Client: Which surface of the target does this nanobody cover? The target is an AsnC/Lrp transcription regulator ligand binding domain-containing protein.

Target sequence: MVIGVTMINVVPGQEKATYSELCDLDGVKEVYHVFGEYDFVAVIDVQGLSALNKLVDHIRENKSVTATKTVVGAEL

Starting nanobody: QVQLVESGGGLVQAGGSLRLSCAASGSFRSIHVMGWYRQAPGKQREVVATSYRSGRLYYADSVKGRFTISRDNDKNTVDLQMNNLKPEDTADYYCRAVIELEEGHARQYWGQGTQVTVSS

Here is the predicted structure of the unmutated complex.
């Protein structure tokens, strides 16, 4: 089990459609629409780093997505 | 605050049918995705069928033609009709939903699971 946190920016005007697409993704645990540097934060819960990388790559392939930044959960 | 409750599992002979049901209750704005997953002993949880907000449906190859997912947005339920059941369908079945709690905030929820046992 791997937790990823992906911050996402989208083309202006595409927020609603992209939000719905993020909520449709298998492996998405939580989605926040936020103010600030990014438009969305998605919390991802998947089986291993390979699955995380594939899901993030899928998000980046979305034409409405202009930027992503992903951090991986670490144990304390 | 939000709960998913499954029902309809049990023991059935190969070739038989079962209908699973999952109801969402609590305080929330809307439901985006509802679907069914299963986990057999010693295996990873896998998707069985998904009903998307758009009305689009997904089925795993192993269940196509035998299982039918249906969703009732008025009752906030999702059902899985399972026909022509096989021993390999034996698993714990879990309801999953992605639910919008408030505008711009959605979270996944899981049910407790319901056991399906298909005897040969």

Consultant: It covers a helix, a neighbouring strand and the loop between them, mostly with its CDR3 loop. All structures and binding effects here are computed, not measured, and may be mistaken. Numbering runs sequentially along each chain, with no antibody scheme, and residues belong to the nanobody unless marked as the target's.

Client: Trial 1 combines Arg56Tyr, Val98Ile, Gly104Ile and Arg107Lys. Arg56 has no steady contact, Val98 rests on target Cys23, Gly104 shares a backbone hydrogen bond with target His33, and Arg107 forms a salt bridge with target Glu30. What happens?

Consultant: The modelled interaction gets weaker, so the starting design remains our reference, the best so far. No reliable pose emerges to show which mutation is responsible.

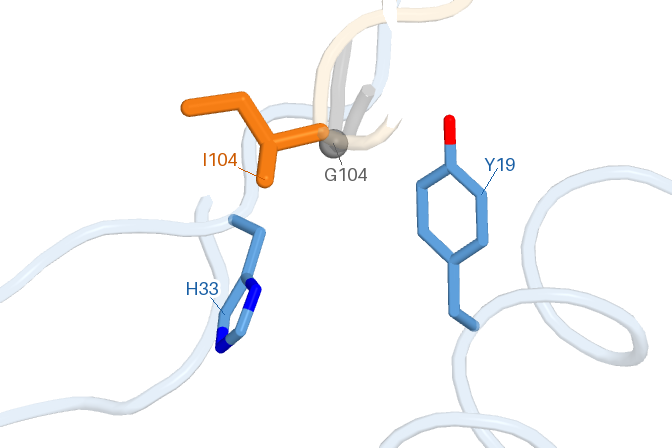
Gly104Ile overlaid on the earlier pose near target Tyr19 and His33, with the old residue gray, the new orange and the target blue. The close-ups each come from a single predicted structure, whose polar contacts are dashed; some don't hold up in repeat predictions, and the text doesn't count them.

Client: Trial 2 makes Glu100Ile, Ala106Lys, Arg107Tyr and Gln108Glu. The original residues bond to target Tyr19, Val31, Glu30 and Lys29, respectively.

Consultant: This also weakens the modelled interaction, and the nanobody's placement is uncertain. Isoleucine cannot make Glu100's side-chain hydrogen bond, nor tyrosine Arg107's salt bridge, so either loss may contribute.

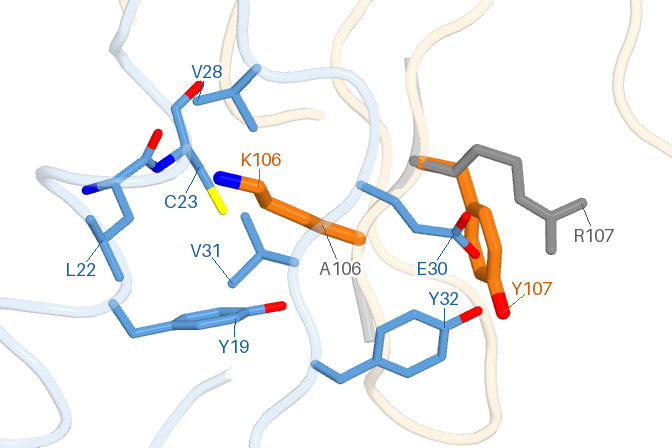
Ala106Lys and Arg107Tyr overlaid on the earlier pose near target Tyr19, Glu30 and Val31.

Client: Trial 3 pairs Arg96Lys with Arg107Leu. Arg96 hydrogen-bonds to the backbone of target Val28, while Arg107 pairs with target Glu30.

Consultant: The interaction comes out weaker in the model, without a dependable pose. Lysine keeps the charge but may lack arginine's reach, and leucine cannot form the salt bridge.

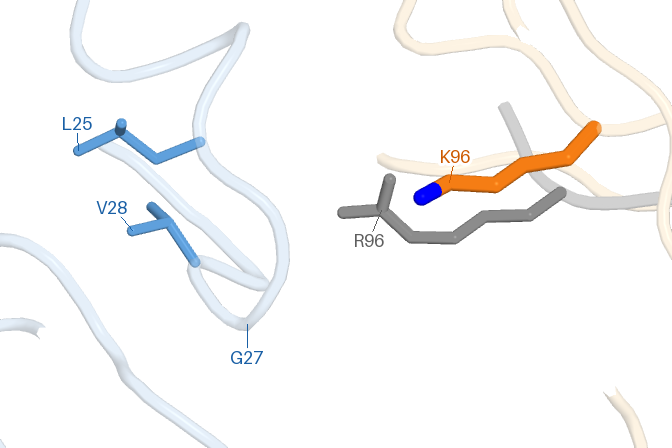
Arg96Lys beside target Leu25, Gly27 and Val28.

Client: Trial 4 brings Arg56Asn and Gly104Trp. Arg56 has no regular partner, and Gly104 has its backbone bond to target His33.

Consultant: The modelled interaction gets much stronger, and both mutations enter the reference. Trp104 keeps the backbone bond and lies against target Glu15, Lys16, Tyr19, His33 and Phe40. Its broad ring probably fills space between helix and strand that glycine leaves empty. Asn56 makes no steady contact, though the two mutations are not tested separately.

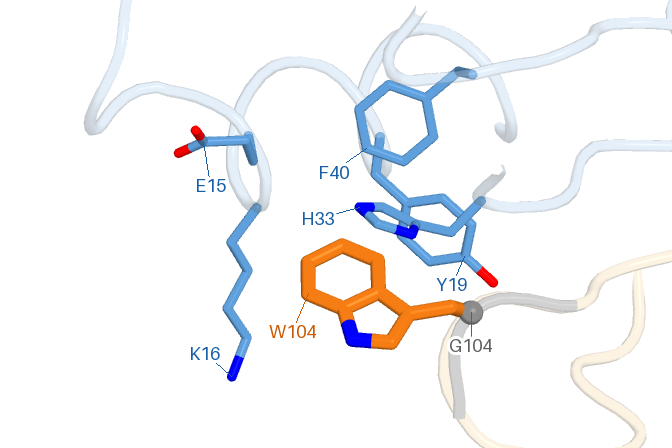
Gly104Trp among target Glu15, Lys16, Tyr19, His33 and Phe40.

Client: Trial 5 has Arg96Val, His105Leu, Ala106Pro and Arg107Trp. In this reference, Arg96 bonds to the backbone of target Leu25 and Val28, His105 and Arg107 engage target Glu30, and Ala106 pairs with target Val31.

Consultant: A much weaker modelled interaction results, with no trustworthy pose. Proline lacks the amide hydrogen used in strand pairing, and the other mutations remove polar partners, so several bonds may fail together.

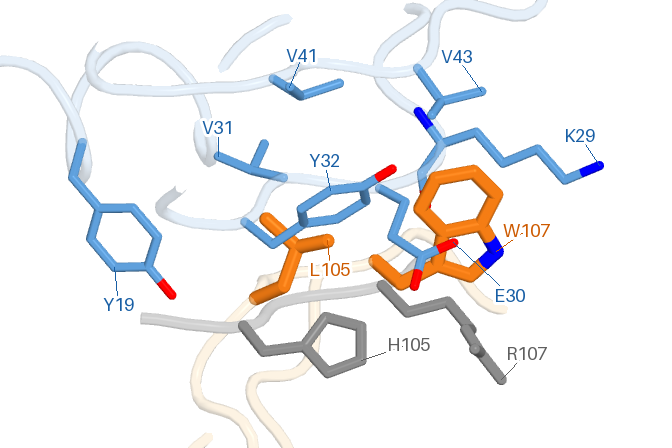
His105Leu and Arg107Trp overlaid on the earlier pose near target Glu30 and Tyr32.

Client: What about trial 6, with His32Gly, Arg96Tyr, Val98Asp and Gln108Glu? His32 and Val98 touch target Cys23, Arg96 holds the target loop, and Gln108 meets target Lys29.

Consultant: The modelled interaction weakens sharply, and the pose is unresolved. Removing a positive charge and adding two negative ones probably suits this acidic surface poorly.

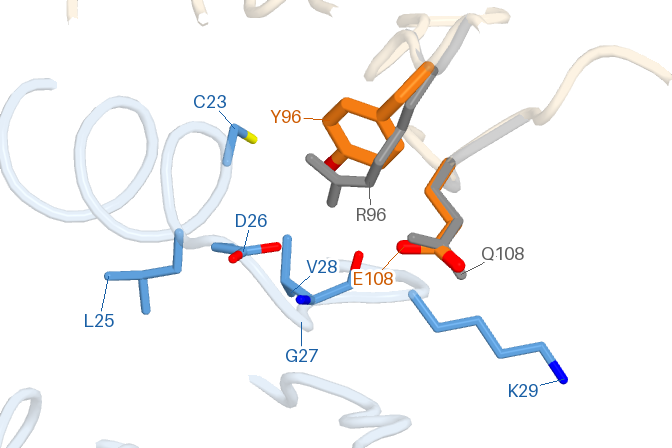
Gln108Glu and Arg96Tyr overlaid on the earlier pose near target Asp26, Val28 and Lys29.

Client: Trial 7 uses Val33Ala, Asn56Ser, Val98Thr and Gln108Glu. Val33 grazes target Cys23 and Asp24, Asn56 has no steady partner, and Val98 and Gln108 touch target Cys23 and Lys29.

Consultant: Here the modelled interaction is far weaker. Less nonpolar cover around target Cys23 could matter, but without a reliable pose that is conjecture.

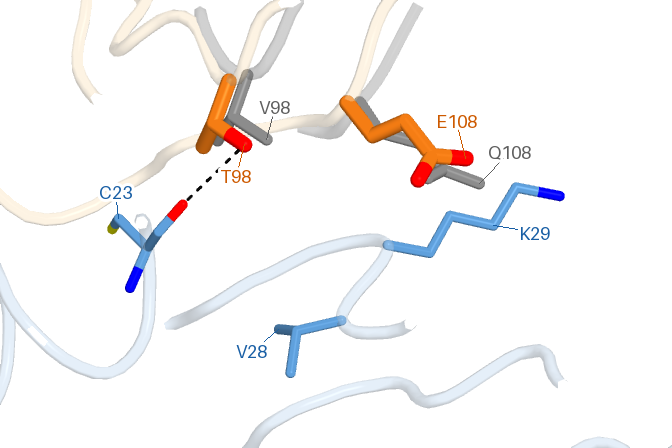
Gln108Glu and Val98Thr near target Cys23, Val28 and Lys29.

Client: Trial 8 is Tyr52Phe with His105Tyr. Tyr52 leans on target Asp24, while His105 bonds to target Tyr19 and Glu30 and sits against target Glu30 and Tyr32.

Consultant: The modelled interaction gets much weaker. Yet Phe52 still touches target Asp24, and Tyr105 keeps both hydrogen bonds, losing only the packing against target Glu30. The contacts do not explain so large a drop.

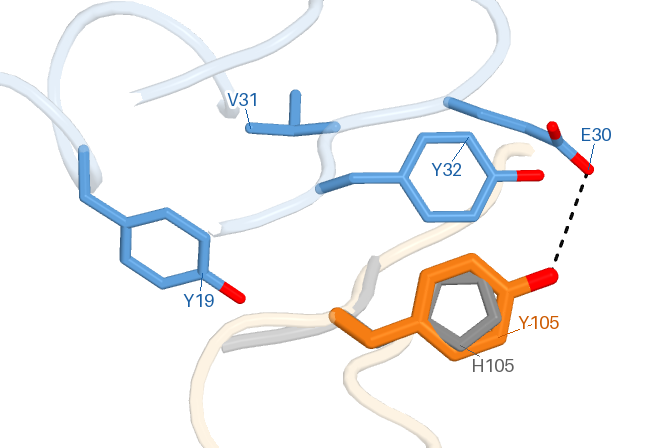
His105Tyr beside target Tyr19, Glu30 and Tyr32.

Client: Trial 9 combines Ser30Ile, Asn56Ser, Val98Thr and Gln108Glu. The first two positions lack steady contacts, and the others meet target Cys23 and Lys29.

Consultant: It gives a weaker modelled interaction. Glu108 keeps its contacts, Thr98 adds a hydrogen bond to the backbone of target Cys23, and Ala106 gains one to target Tyr19. Extra bonds may not repay the cost of taking polar groups out of water.

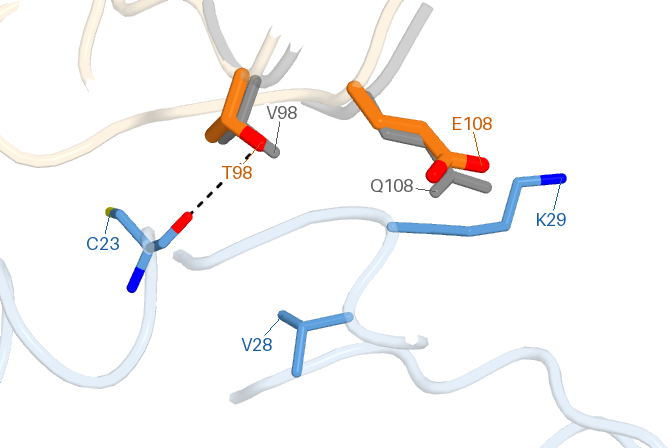
Gln108Glu and Val98Thr with target Cys23, Val28 and Lys29.

Client: In trial 10, Tyr52Gly and Arg107Ile replace the ring on target Asp24 and the charged partner of target Glu30. How does that fare?

Consultant: The modelled interaction is much weaker, with no clear placement. Lost ring packing and a lost salt bridge are both plausible causes.

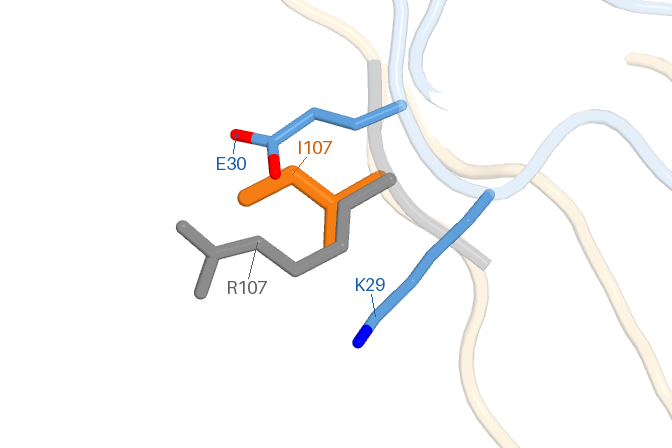
Arg107Ile beside target Lys29 and Glu30.

Client: Trial 11 makes Arg96Tyr and His105Met, at residues that hydrogen-bond to the target's loop and its Glu30.

Consultant: Together they greatly weaken the modelled interaction and leave the pose uncertain. Methionine cannot replace histidine's side-chain bond, and tyrosine probably cannot bridge backbone carbonyls as arginine does.

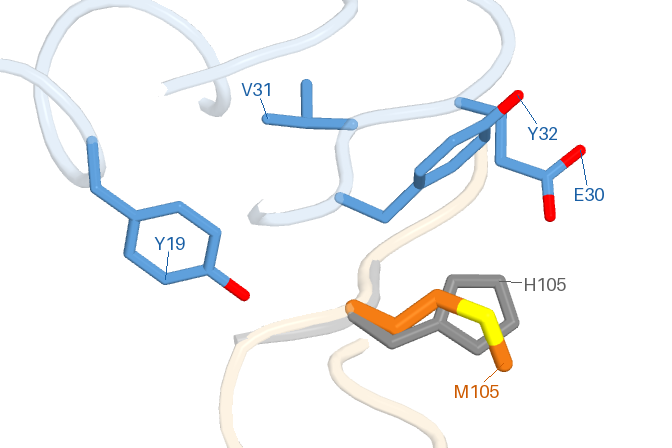
His105Met overlaid on the earlier pose near target Tyr19, Glu30 and Tyr32.

Client: Trial 12 tries Tyr52Trp and Ala106Glu. Tyr52 contacts target Asp24, and Ala106 pairs backbone to backbone with target Val31.

Consultant: The model gives a far weaker interaction and no credible pose. Both side chains grow, so crowding is one possibility.

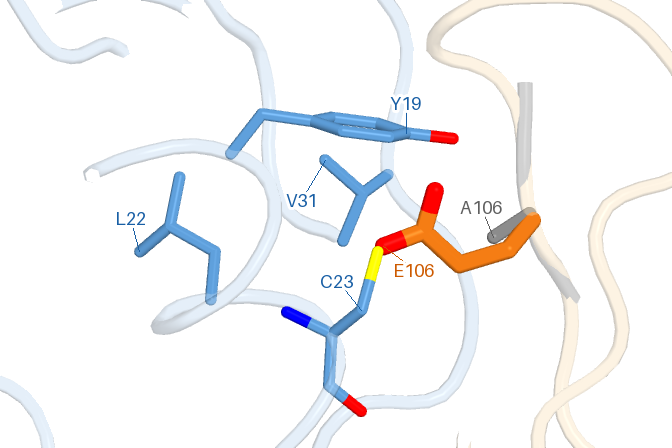
Ala106Glu overlaid on the earlier pose near target Tyr19, Leu22, Cys23 and Val31.

Client: And trial 13, Val33Tyr with Arg107Thr? Val33 brushes target Cys23 and Asp24, and Arg107 pairs with target Glu30.

Consultant: The modelled interaction gets much weaker, and the geometry is unsettled. Threonine gives up the salt bridge, and tyrosine may be too bulky at position 33.

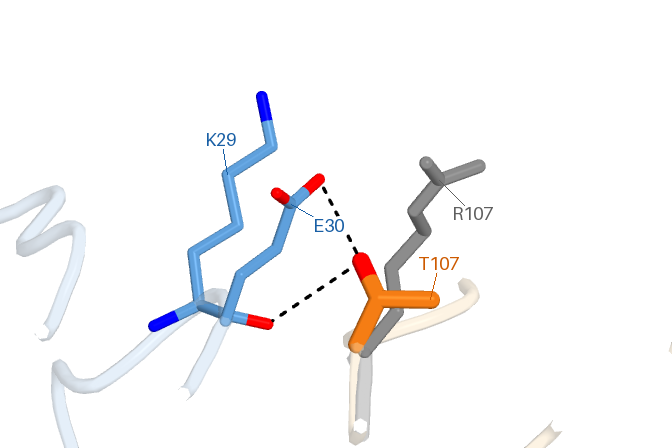
Arg107Thr beside target Lys29 and Glu30.

Client: Trial 14 joins Asn56Ser and Leu57Ile, at positions without steady contacts, to Val98Thr and Gln108Glu, at those touching target Cys23 and Lys29.

Consultant: The modelled interaction weakens. Thr98 and Glu108 keep those contacts, but Glu108 lies near the negative charge of target Asp26. Tyr37 loses its packing on that aspartate, and Arg96 its bond to target Val28. Repulsion may be disturbing this part of the interface.

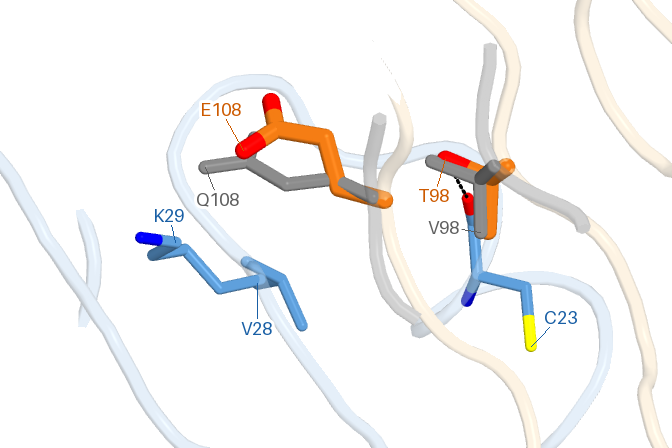
Gln108Glu and Val98Thr alongside target Cys23, Val28 and Lys29.

Client: Trial 15 is Tyr52Asn plus Trp104Tyr. Tyr52 rests on target Asp24, and Trp104 spans the target's helix and strands.

Consultant: A far weaker modelled interaction follows. Asn52 gains a hydrogen bond to target Asp24, which Val33 now also presses against, while Tyr104 keeps tryptophan's contacts except target Glu15. Reduced aromatic surface at either position may outweigh the gains.

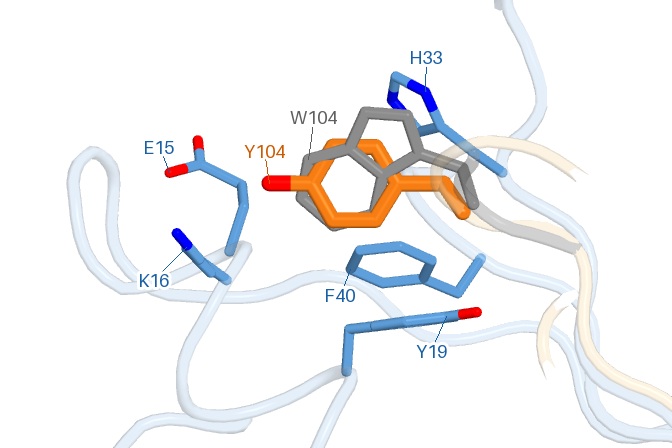
Trp104Tyr among target Glu15, Lys16, Tyr19, His33 and Phe40.

Client: Trial 16 has Tyr52Asn, Arg96Ser, Ala106Ser and Gln108His. The old residues meet the target's Asp24, loop backbone, Val31 and Lys29, respectively.

Consultant: The modelled interaction weakens greatly, with no reliable pose. Serine is probably too short to replace Arg96's bonds, although any of the four could contribute.

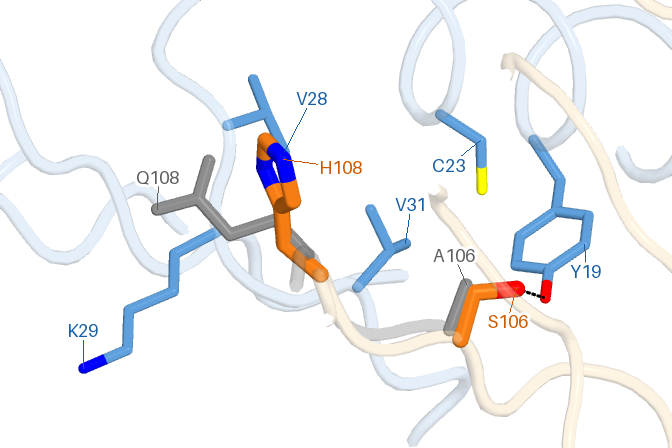
Ala106Ser and Gln108His near target Tyr19, Lys29 and Val31.

Client: Trial 17 makes Val33Ile, Arg96Tyr, Ala106Gly and Arg107Tyr. Val33 skims the target helix, and the others bond to the target's loop, Val31 and Glu30.

Consultant: In the model the interaction is much weaker and the placement doubtful. Both arginines are lost, and glycine may loosen the paired backbone.

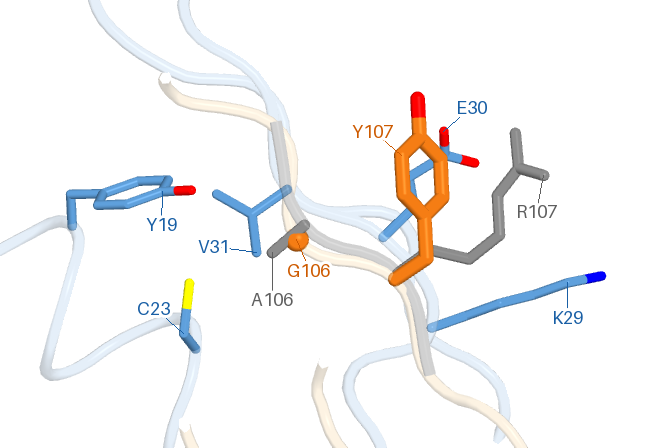
Ala106Gly and Arg107Tyr overlaid on the earlier pose near target Tyr19, Glu30 and Val31.

Client: Trial 18 combines Arg53Leu, Asn56Ser, Leu57Ile and Glu102Arg. None of the old residues contacts the target consistently.

Consultant: The modelled interaction gets stronger, and all four mutations join the reference. The new residues make no steady contacts either, so contacts do not explain the gain. Loop shape or longer-range electrostatics might play a part.

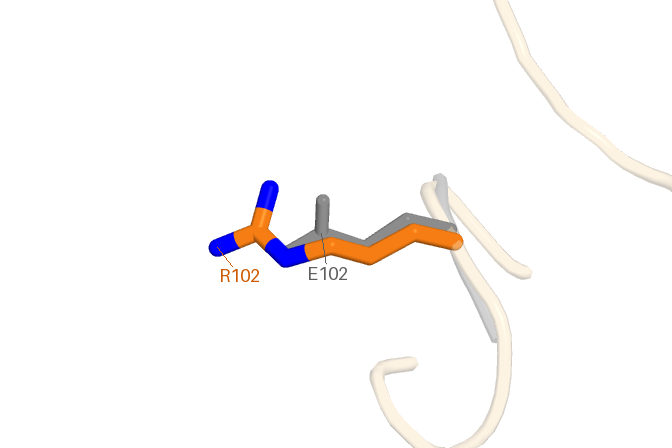
Glu102Arg, with no target residue near enough to draw.

Client: Which design is best overall?

Consultant: The one from trial 18, which differs from the start by Arg53Leu, Arg56Ser, Leu57Ile, Glu102Arg and Gly104Trp. Its modelled interaction is much stronger than the starting design's, with moderate confidence in the predicted interface.

Final sequence: QVQLVESGGGLVQAGGSLRLSCAASGSFRSIHVMGWYRQAPGKQREVVATSYLSGSIYYADSVKGRFTISRDNDKNTVDLQMNNLKPEDTADYYCRAVIELREWHARQYWGQGTQVTVSS

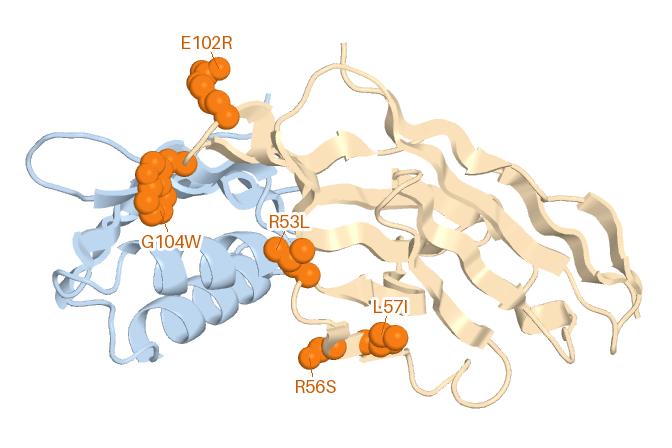
The final complex, with the target pale blue, the nanobody pale orange and side chains that differ from the start as orange spheres.

Client: So what does this target want from a binder?

Consultant: The predictions favor a CDR3 that runs along the target strand, with the backbone of positions 104, 106 and 108 bonded to target His33, Val31 and Lys29. They favor a large aromatic, tryptophan, at 104, a small alanine at 106 and a neutral glutamine at 108.

Around that core, His105 and Arg107 engage target Glu30, Arg96 donates a hydrogen bond to the target loop, and Glu100 bonds to target Tyr19. His32 and Val98 cover target Cys23, while Tyr52 and Tyr37 meet target Asp24 and Asp26.

The predictions disfavor designs that replace Arg96, Arg107, His105 or Tyr52, or put acidic side chains at 98, 106 or 108. Every trial changes several residues, so these preferences for single positions are inferences. An added hydrogen bond does not guarantee a stronger modelled interaction, and loop positions outside the contact surface are worth varying while the core stays intact.